# Side-chain swaps in a minibinder against a Pseudomonas DUF4760 protein

The target was a DUF4760 domain-containing protein from Pseudomonas.

Target sequence: MSCEGVLFWIEHHPGLASWVQAVGSIGAIVGAFAISSGQNRRQGRLAKRTAIDRFDAYCAVIKNAVESAESVSGLARDKAAYFEFRSVWEKYLGESFKTSLEAAKAILVHDLADYKLVVYYSGLMGSIYKMHYEVEKYMAATPSPDATSKAYDDLKQLSTLINFDWIQFQERAELKRIRMKR

Starting binder sequence: SEKEEEAASIFQGAALSYQYPLYLIAKEVVESGSDTLNEDQKKKKKKAEDALDKAIEKIDDILNN

A model of the two together, with the target as the first chain:
């Protein structure tokens, strides 16, 4: 797949465009593999315990963001009325959603140090960012059954994408933990 | 370096080429009201996963040569 082929797909599939912006620095991940290999050999045992603890912290931060997104999508799946959604968002979910997303966004992608984890992380961040945008758009719109139906379909689609990537992330992360303990 | 730029380009393309089929599957699931993937969707998802694996192998080859 070429870079030009990818751009063609983005231009002809408008649901992907805003989410592509969440892909992290790909070049840093390439460099991180080379640096990590050299450093691990020189400081393996002490760096190994520290690296495992740091990795678990990153996974927990990403998990919090995913759970926050599932709380939002739960309202859509439960077919909450506009007023109910607005009340829950303004009073309870909005701040925690934004805070957990910002915390997950702060993760340095080269600290994941695995190409698949970066792909899954990028998909998660893109879908959660898009979910925030869709909620804000829904809250700004004039309430109507059509507006609610479209917003909730979009939120459910994003939740499905998050679940695809979250399952893959967790499976890959477990393999990485096993390799790191050796 | 030129190797790192090439690898980054391939990686960016691979990530989006993996994510696009999943976007289409997720849309189909919501439109059908289903909570599970049908056999065609499972096949498409596996194809996207396999293509990602192949792209990562190519990146590793570039960086190790």
């Amino acid at each position: 797949m070429s870079c030009e082929g990818v751009l063609f797909w983005i231009e002809h599939h408008p649901g992907l465009a805003s989410w592509v912006q969440a892909v992290g620095s790909i070049g840093a991940i390439v460099g991180a593999f080379a640096i990590s290999s050299g450093q691990n050999r020189r400081q393996g045992r002490l760096a190994k315990r520290t690296a495992i603890d740091r990795f678990d912290a990153y996974c927990a931060v990403i998990k919090n963001a995913v759970e926050s997104a599932e709380s939002v999508s739960g309202l859509a799946r439960d077919k909450a009325a506009y007023f109910e959604f607005r009340s829950v968002w303004e009073k309870y979910l909005g701040e925690s959603f934004k805070t957990s997303l910002e915390a997950a966004k702060a993760i340095l992608v080269h600290d994941l140090a695995d190409y698949k984890l970066v792909v899954y992380y990028s998909g998660l961040m893109g879908s959660i960012y898009k979910m925030h945008y869709e909620v804000e758009k829904y809250m700004a719109a004039t309430p109507s059954p059509d507006a609610t139906s479209k917003a909730y379909d979009d939120l459910k689609q994003l939740s499905t994408l998050i679940n695809f990537d979250w399952i893959q992330f967790q499976e890959r992360a477990e393999l990485k933990r096993i390799r790191m303990k050796r | 370096s030129e190797k790192e730029e090439e690898a980054a380009s391939i990686f960016q393309g691979a990530a989006l080429s993996y994510q696009y089929p999943l976007y289409l599957i997720a849309k189909e699931v919501v439109e059908s009201g289903s909570d599970t993937l049908n056999e065609d969707q499972k096949k498409k998802k596996k194809k996207a996963e396999d293509a990602l694996d192949k792209a990562i192998e190519k990146i590793d080859d570039i960086l190790n040569n």

Every structure and binding outcome described here was predicted by computation, not measured.

## Trial 1: F to I at position 11

Swapping F to I at position 11, in the binder's first helix, raised predicted affinity. The phenylalanine had lain against target I26, Y115, V118 and V119, whereas isoleucine touched V30 and V119. Binder Y18 also lost its contact with target V119. The sparser contacts did not explain the gain, although an aliphatic side chain may have fitted this hydrophobic surface more easily than a ring. This variant became the parent sequence, the base for subsequent swaps.

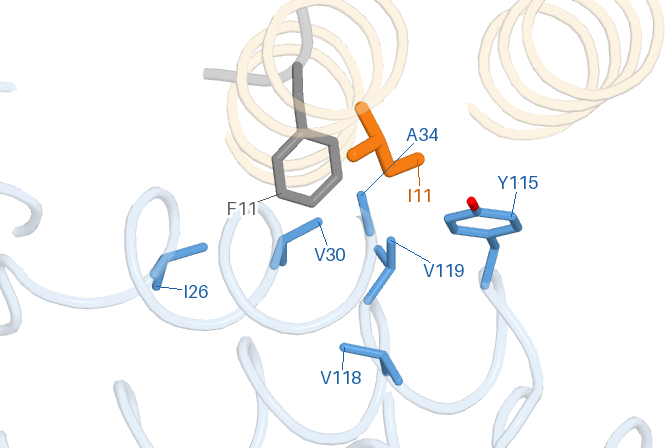
F (gray) to I (orange) at position 11, with target I26, V30, A34, Y115, V118 and V119 in blue. These views use one predicted model apiece and draw its polar contacts as dashes; some don't hold up in repeat predictions, and the text doesn't count them.

## Trial 2: L to A at position 37

The swap of L to A at position 37 was predicted to be strongly deleterious and was discarded. This loop leucine had rested on target F164, and the variant could not be placed reliably on the target. Alanine was probably too short to cover the aromatic ring.

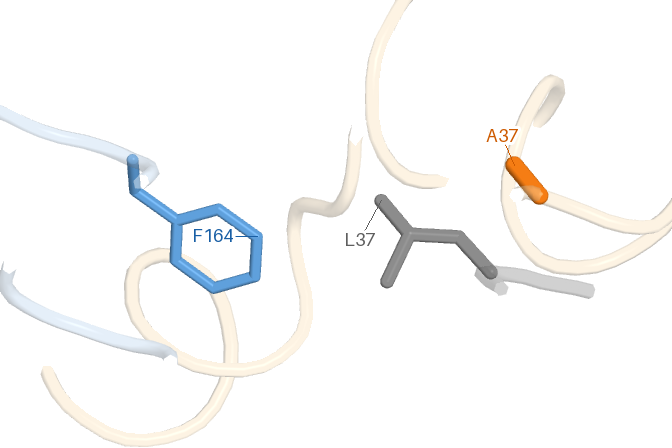
L to A at position 37, overlaid on the parent pose beside target F164.

## Trial 3: L to R at position 37

With L to R at position 37, the design fell far below the parent sequence in silico and was dropped. No dependable complex emerged. Since neither a small nor a long, charged residue could replace leucine, target F164 appeared to need a sizeable nonpolar partner here.

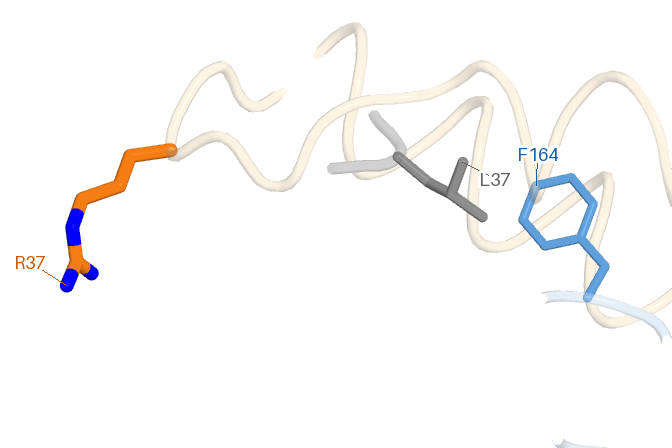
L to R at position 37, overlaid on the parent pose beside target F164.

## Trial 4: Q to Y at position 12

Predicted affinity was much lower after swapping Q to Y at position 12, so glutamine stayed. From the first helix, it had nestled against target G27 and hydrogen-bonded to its backbone. The variant's binding mode was uncertain, perhaps because a rigid ring could not fit so close to the target helix.

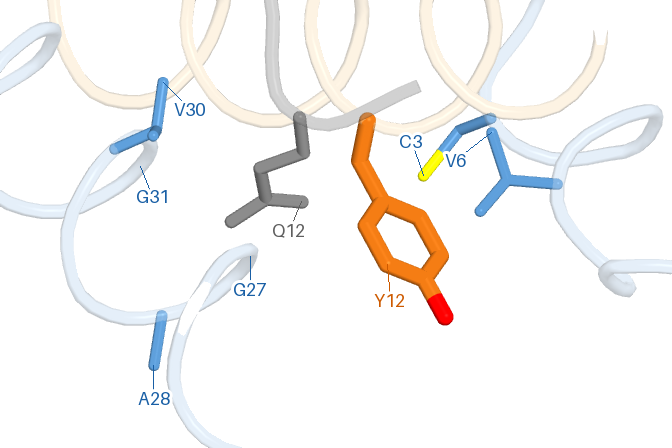
Q to Y at position 12, overlaid on the parent pose near target G27, A28 and G31.

## Trial 5: A to H at position 14

Changing A to H at position 14 made the modelled interaction much weaker, and the swap was rejected. Neither residue at this first-helix site contacted the target consistently, but the backbone hydrogen bond between binder Y23 and target Q157 disappeared. The larger side chain may have indirectly altered how the helix sat.

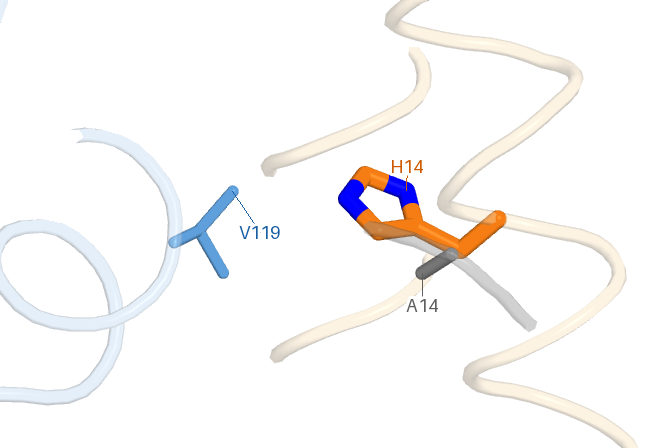
A to H at position 14, with target V119.

## Trial 6: V to L at position 30

The V to L swap at position 30 underperformed severely in silico and was not kept. Valine, late in the first helix, had fitted among target D153, K156 and Q157. Leucine yielded no trustworthy placement, suggesting little room for a longer, differently branched side chain.

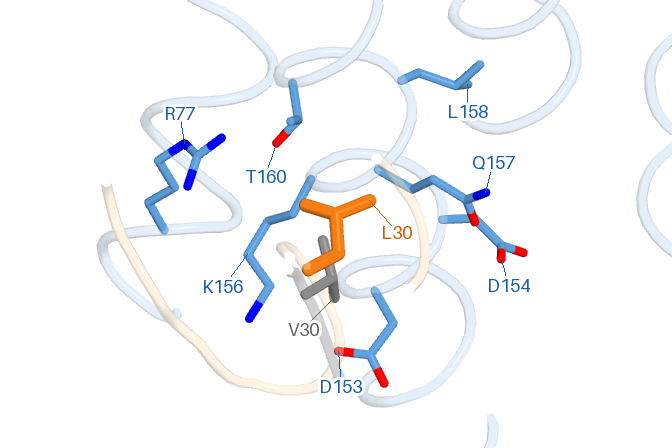
V to L at position 30, overlaid on the parent pose near target D153, K156, Q157 and T160.

## Trial 7: K to R at position 27

Swapping K to R at position 27 lowered predicted affinity, leaving the parent sequence in place. Both side chains touched target Q157. However, binder Q12 lost its packing against target G27, and binder Y23 lost both its contact with target W19 and its backbone hydrogen bond with Q157. The charge was conserved, so the bulkier guanidinium group may have nudged the first helix.

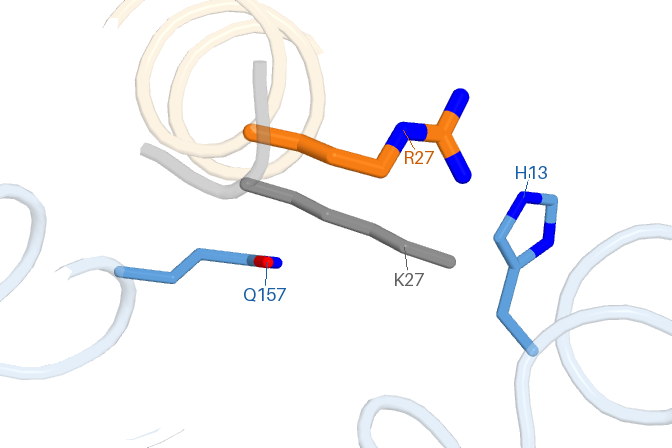
K to R at position 27, with target H13 and Q157.

## Trial 8: I to Y at position 59

In the second helix, I to Y at position 59 was predicted to be deleterious and was set aside. Tyrosine kept isoleucine's contact with target Y115, hydrogen-bonded to it and reached target A34. Meanwhile, binder I11 parted from target V119, a loss that the local additions may not have offset.

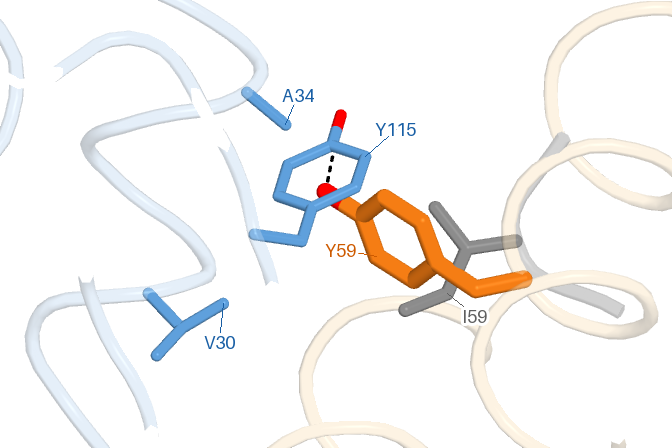
I to Y at position 59, with target V30, A34 and Y115.

## Trial 9: I to V at position 59

The modelled interaction weakened with I to V at position 59, and isoleucine was retained. Valine still touched target Y115, but binder I11 again lost target V119. As larger and smaller residues shared this effect, isoleucine possibly set a spacing that suited the neighbouring helix.

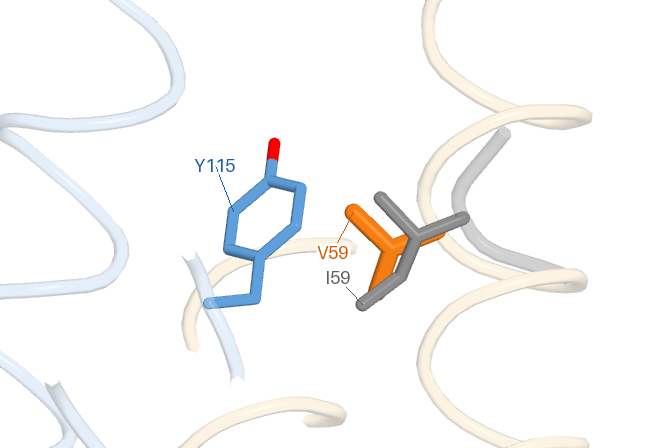
I to V at position 59, with target Y115.

## Trial 10: Q to H at position 19

The design with Q to H at position 19 outperformed the parent sequence in silico and replaced it. Glutamine, in the first helix, had touched target W19 and hydrogen-bonded to target D165. Histidine preserved both interactions and added packing against target V119, G123 and D165. Its compact ring probably filled the space beside the glycine while still offering the carboxylate a polar partner.

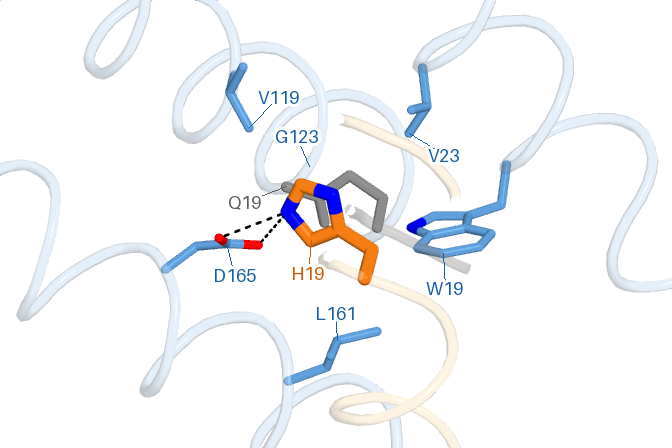
Q to H at position 19, with target W19, V119, G123 and D165.

## Trial 11: L to A at position 16 and A to R at position 26

Together, L to A at position 16 and A to R at position 26 sharply reduced predicted affinity, and neither was kept. Binder L16 had contacted target V6 and V20, and binder A26 had sat against target Q157 and T160. The variant lacked a well-defined bound arrangement. Lost hydrophobic packing, crowding by arginine or both could have been responsible.

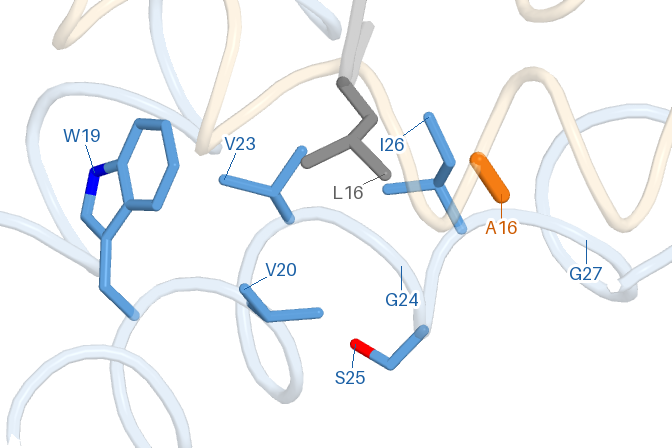
L to A at position 16, overlaid on the parent pose near target W19, V20 and V23.

## Trial 12: H to Y at position 19 and L to R at position 63

Pairing H to Y at position 19 with L to R at position 63 greatly weakened the modelled interaction, so the parent sequence stood. Tyrosine retained histidine's contacts and added a hydrogen bond to the backbone of target V119. In the second helix, L63 had grazed target A34 and Y115, while arginine grazed only Y115. Binder Q12 lost a hydrogen bond to the backbone of target G24, and binder Y23 and L52 lost target L161 and Y120, respectively. The larger ring may have shifted the binder, but the two swaps were not tested separately.

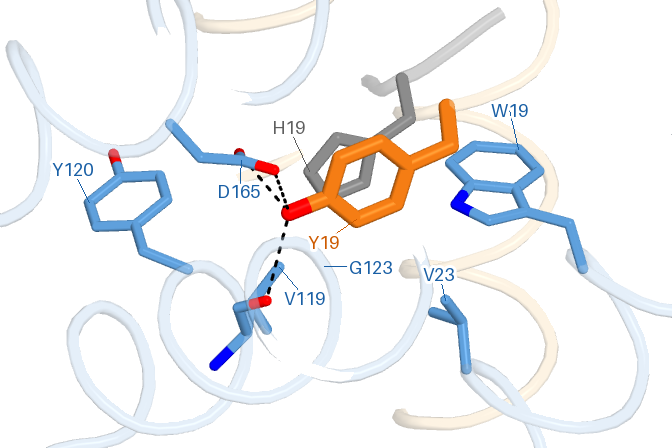
H to Y at position 19, with target W19, V119, Y120, G123 and D165.

## Trial 13: D to E at position 35

The D to E swap at position 35 was predicted to be neutral and was not adopted. Neither acidic residue made lasting contact with the target from this loop, so the extra methylene presumably mattered little.

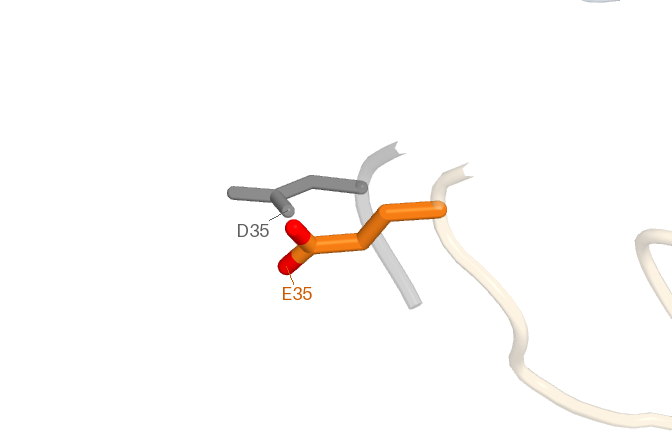
D to E at position 35, with no target residue near enough to be drawn.

## Trial 14: L to M at position 63

Predicted affinity was about the same with L to M at position 63, and leucine remained. Methionine brushed target Y115 but no longer A34, consistent with a peripheral site. Binder Q12 again lost its hydrogen bond to target G24, suggesting that this loss alone did not explain trial 12.

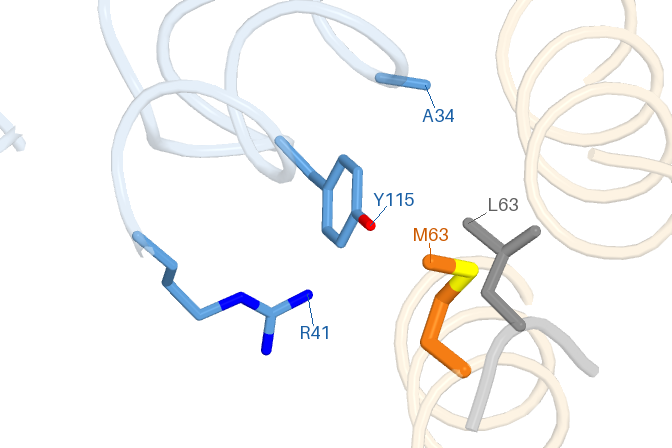
L to M at position 63, with target A34, R41 and Y115.

## Trial 15: L to W at position 16 and Y to H at position 20

Combining L to W at position 16 with Y to H at position 20 roughly matched the parent sequence in silico, and the pair was not carried forward. Tryptophan kept target V20 but lost V6, while histidine kept target W9 and added H13 and L16. Binder Y23 gained a hydrogen bond to the backbone of target G15, whereas binder Q12 lost its bond to target G24 and binder A26 left target Q157. The gains and losses may have cancelled.

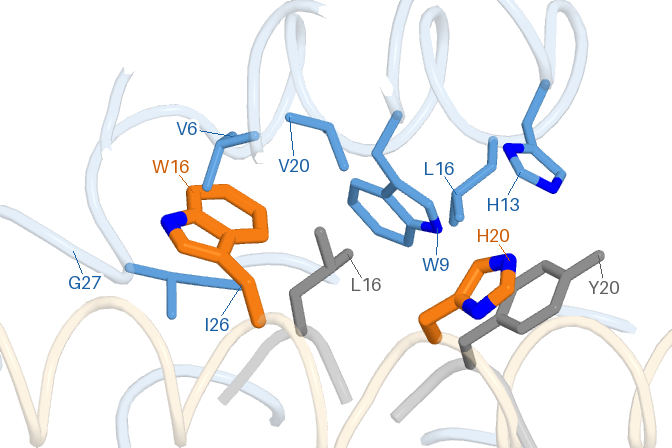
L to W at position 16 and Y to H at position 20, with target V6, W9, H13, L16 and V20.

## Trial 16: I to L at position 11 and A to I at position 15

With I to L at position 11 and A to I at position 15, the modelled interaction grew stronger, and both swaps were kept. Position 11 exchanged target V30 and V119 for G31 and I35, and binder A8 also reached I35. Isoleucine at position 15 retained alanine's contact with target V119 and added G27 and S122. The pair plausibly spread nonpolar packing over a surface left open by glycines, though neither swap could be credited alone.

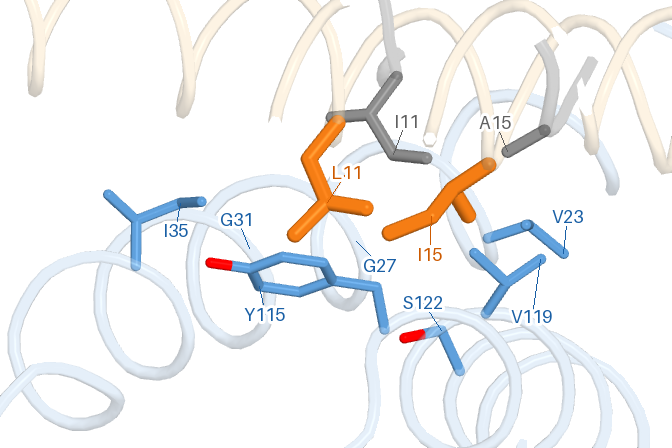
I to L at position 11 and A to I at position 15, with target G27, G31, I35, V119 and S122.

## Final design and predicted preferences

The best design carried F to L at position 11, A to I at position 15 and Q to H at position 19. It far outperformed the starting binder in silico, with a confidently predicted interface.

Final binder sequence: SEKEEEAASILQGAILSYHYPLYLIAKEVVESGSDTLNEDQKKKKKKAEDALDKAIEKIDDILNN

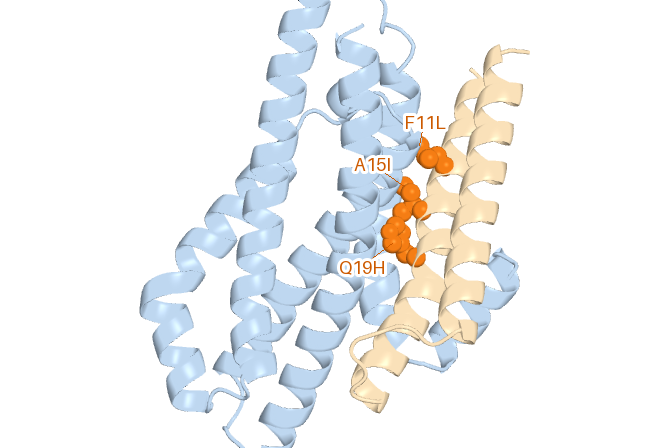
The final complex, with the target pale blue, the binder pale orange and side chains that differ from the start as orange spheres.

The predictions favored an interface carried mainly by the binder's first helix. Aliphatic residues at positions 11 and 15 covered target G27, G31, I35 and V119, and a compact, hydrogen-bonding histidine at position 19 bridged target W19 and D165. Aromatic binder Y23, small A26, K27 and V30 gathered around target Q157. Beyond that helix, the models preferred leucine at position 37 against target F164 and isoleucine at position 59 against target Y115, while binder D53 kept a salt bridge to target K116.

The predictions disfavored the bulkier residues tried at binder positions 12, 14, 27 and 30, a small or charged residue at 37, and resizing at 59. Alanine at 16 with arginine at 26, and tyrosine at 19 with arginine at 63, were disfavored as pairs. An added hydrogen bond did not raise predicted affinity in the variants that also lost packing elsewhere.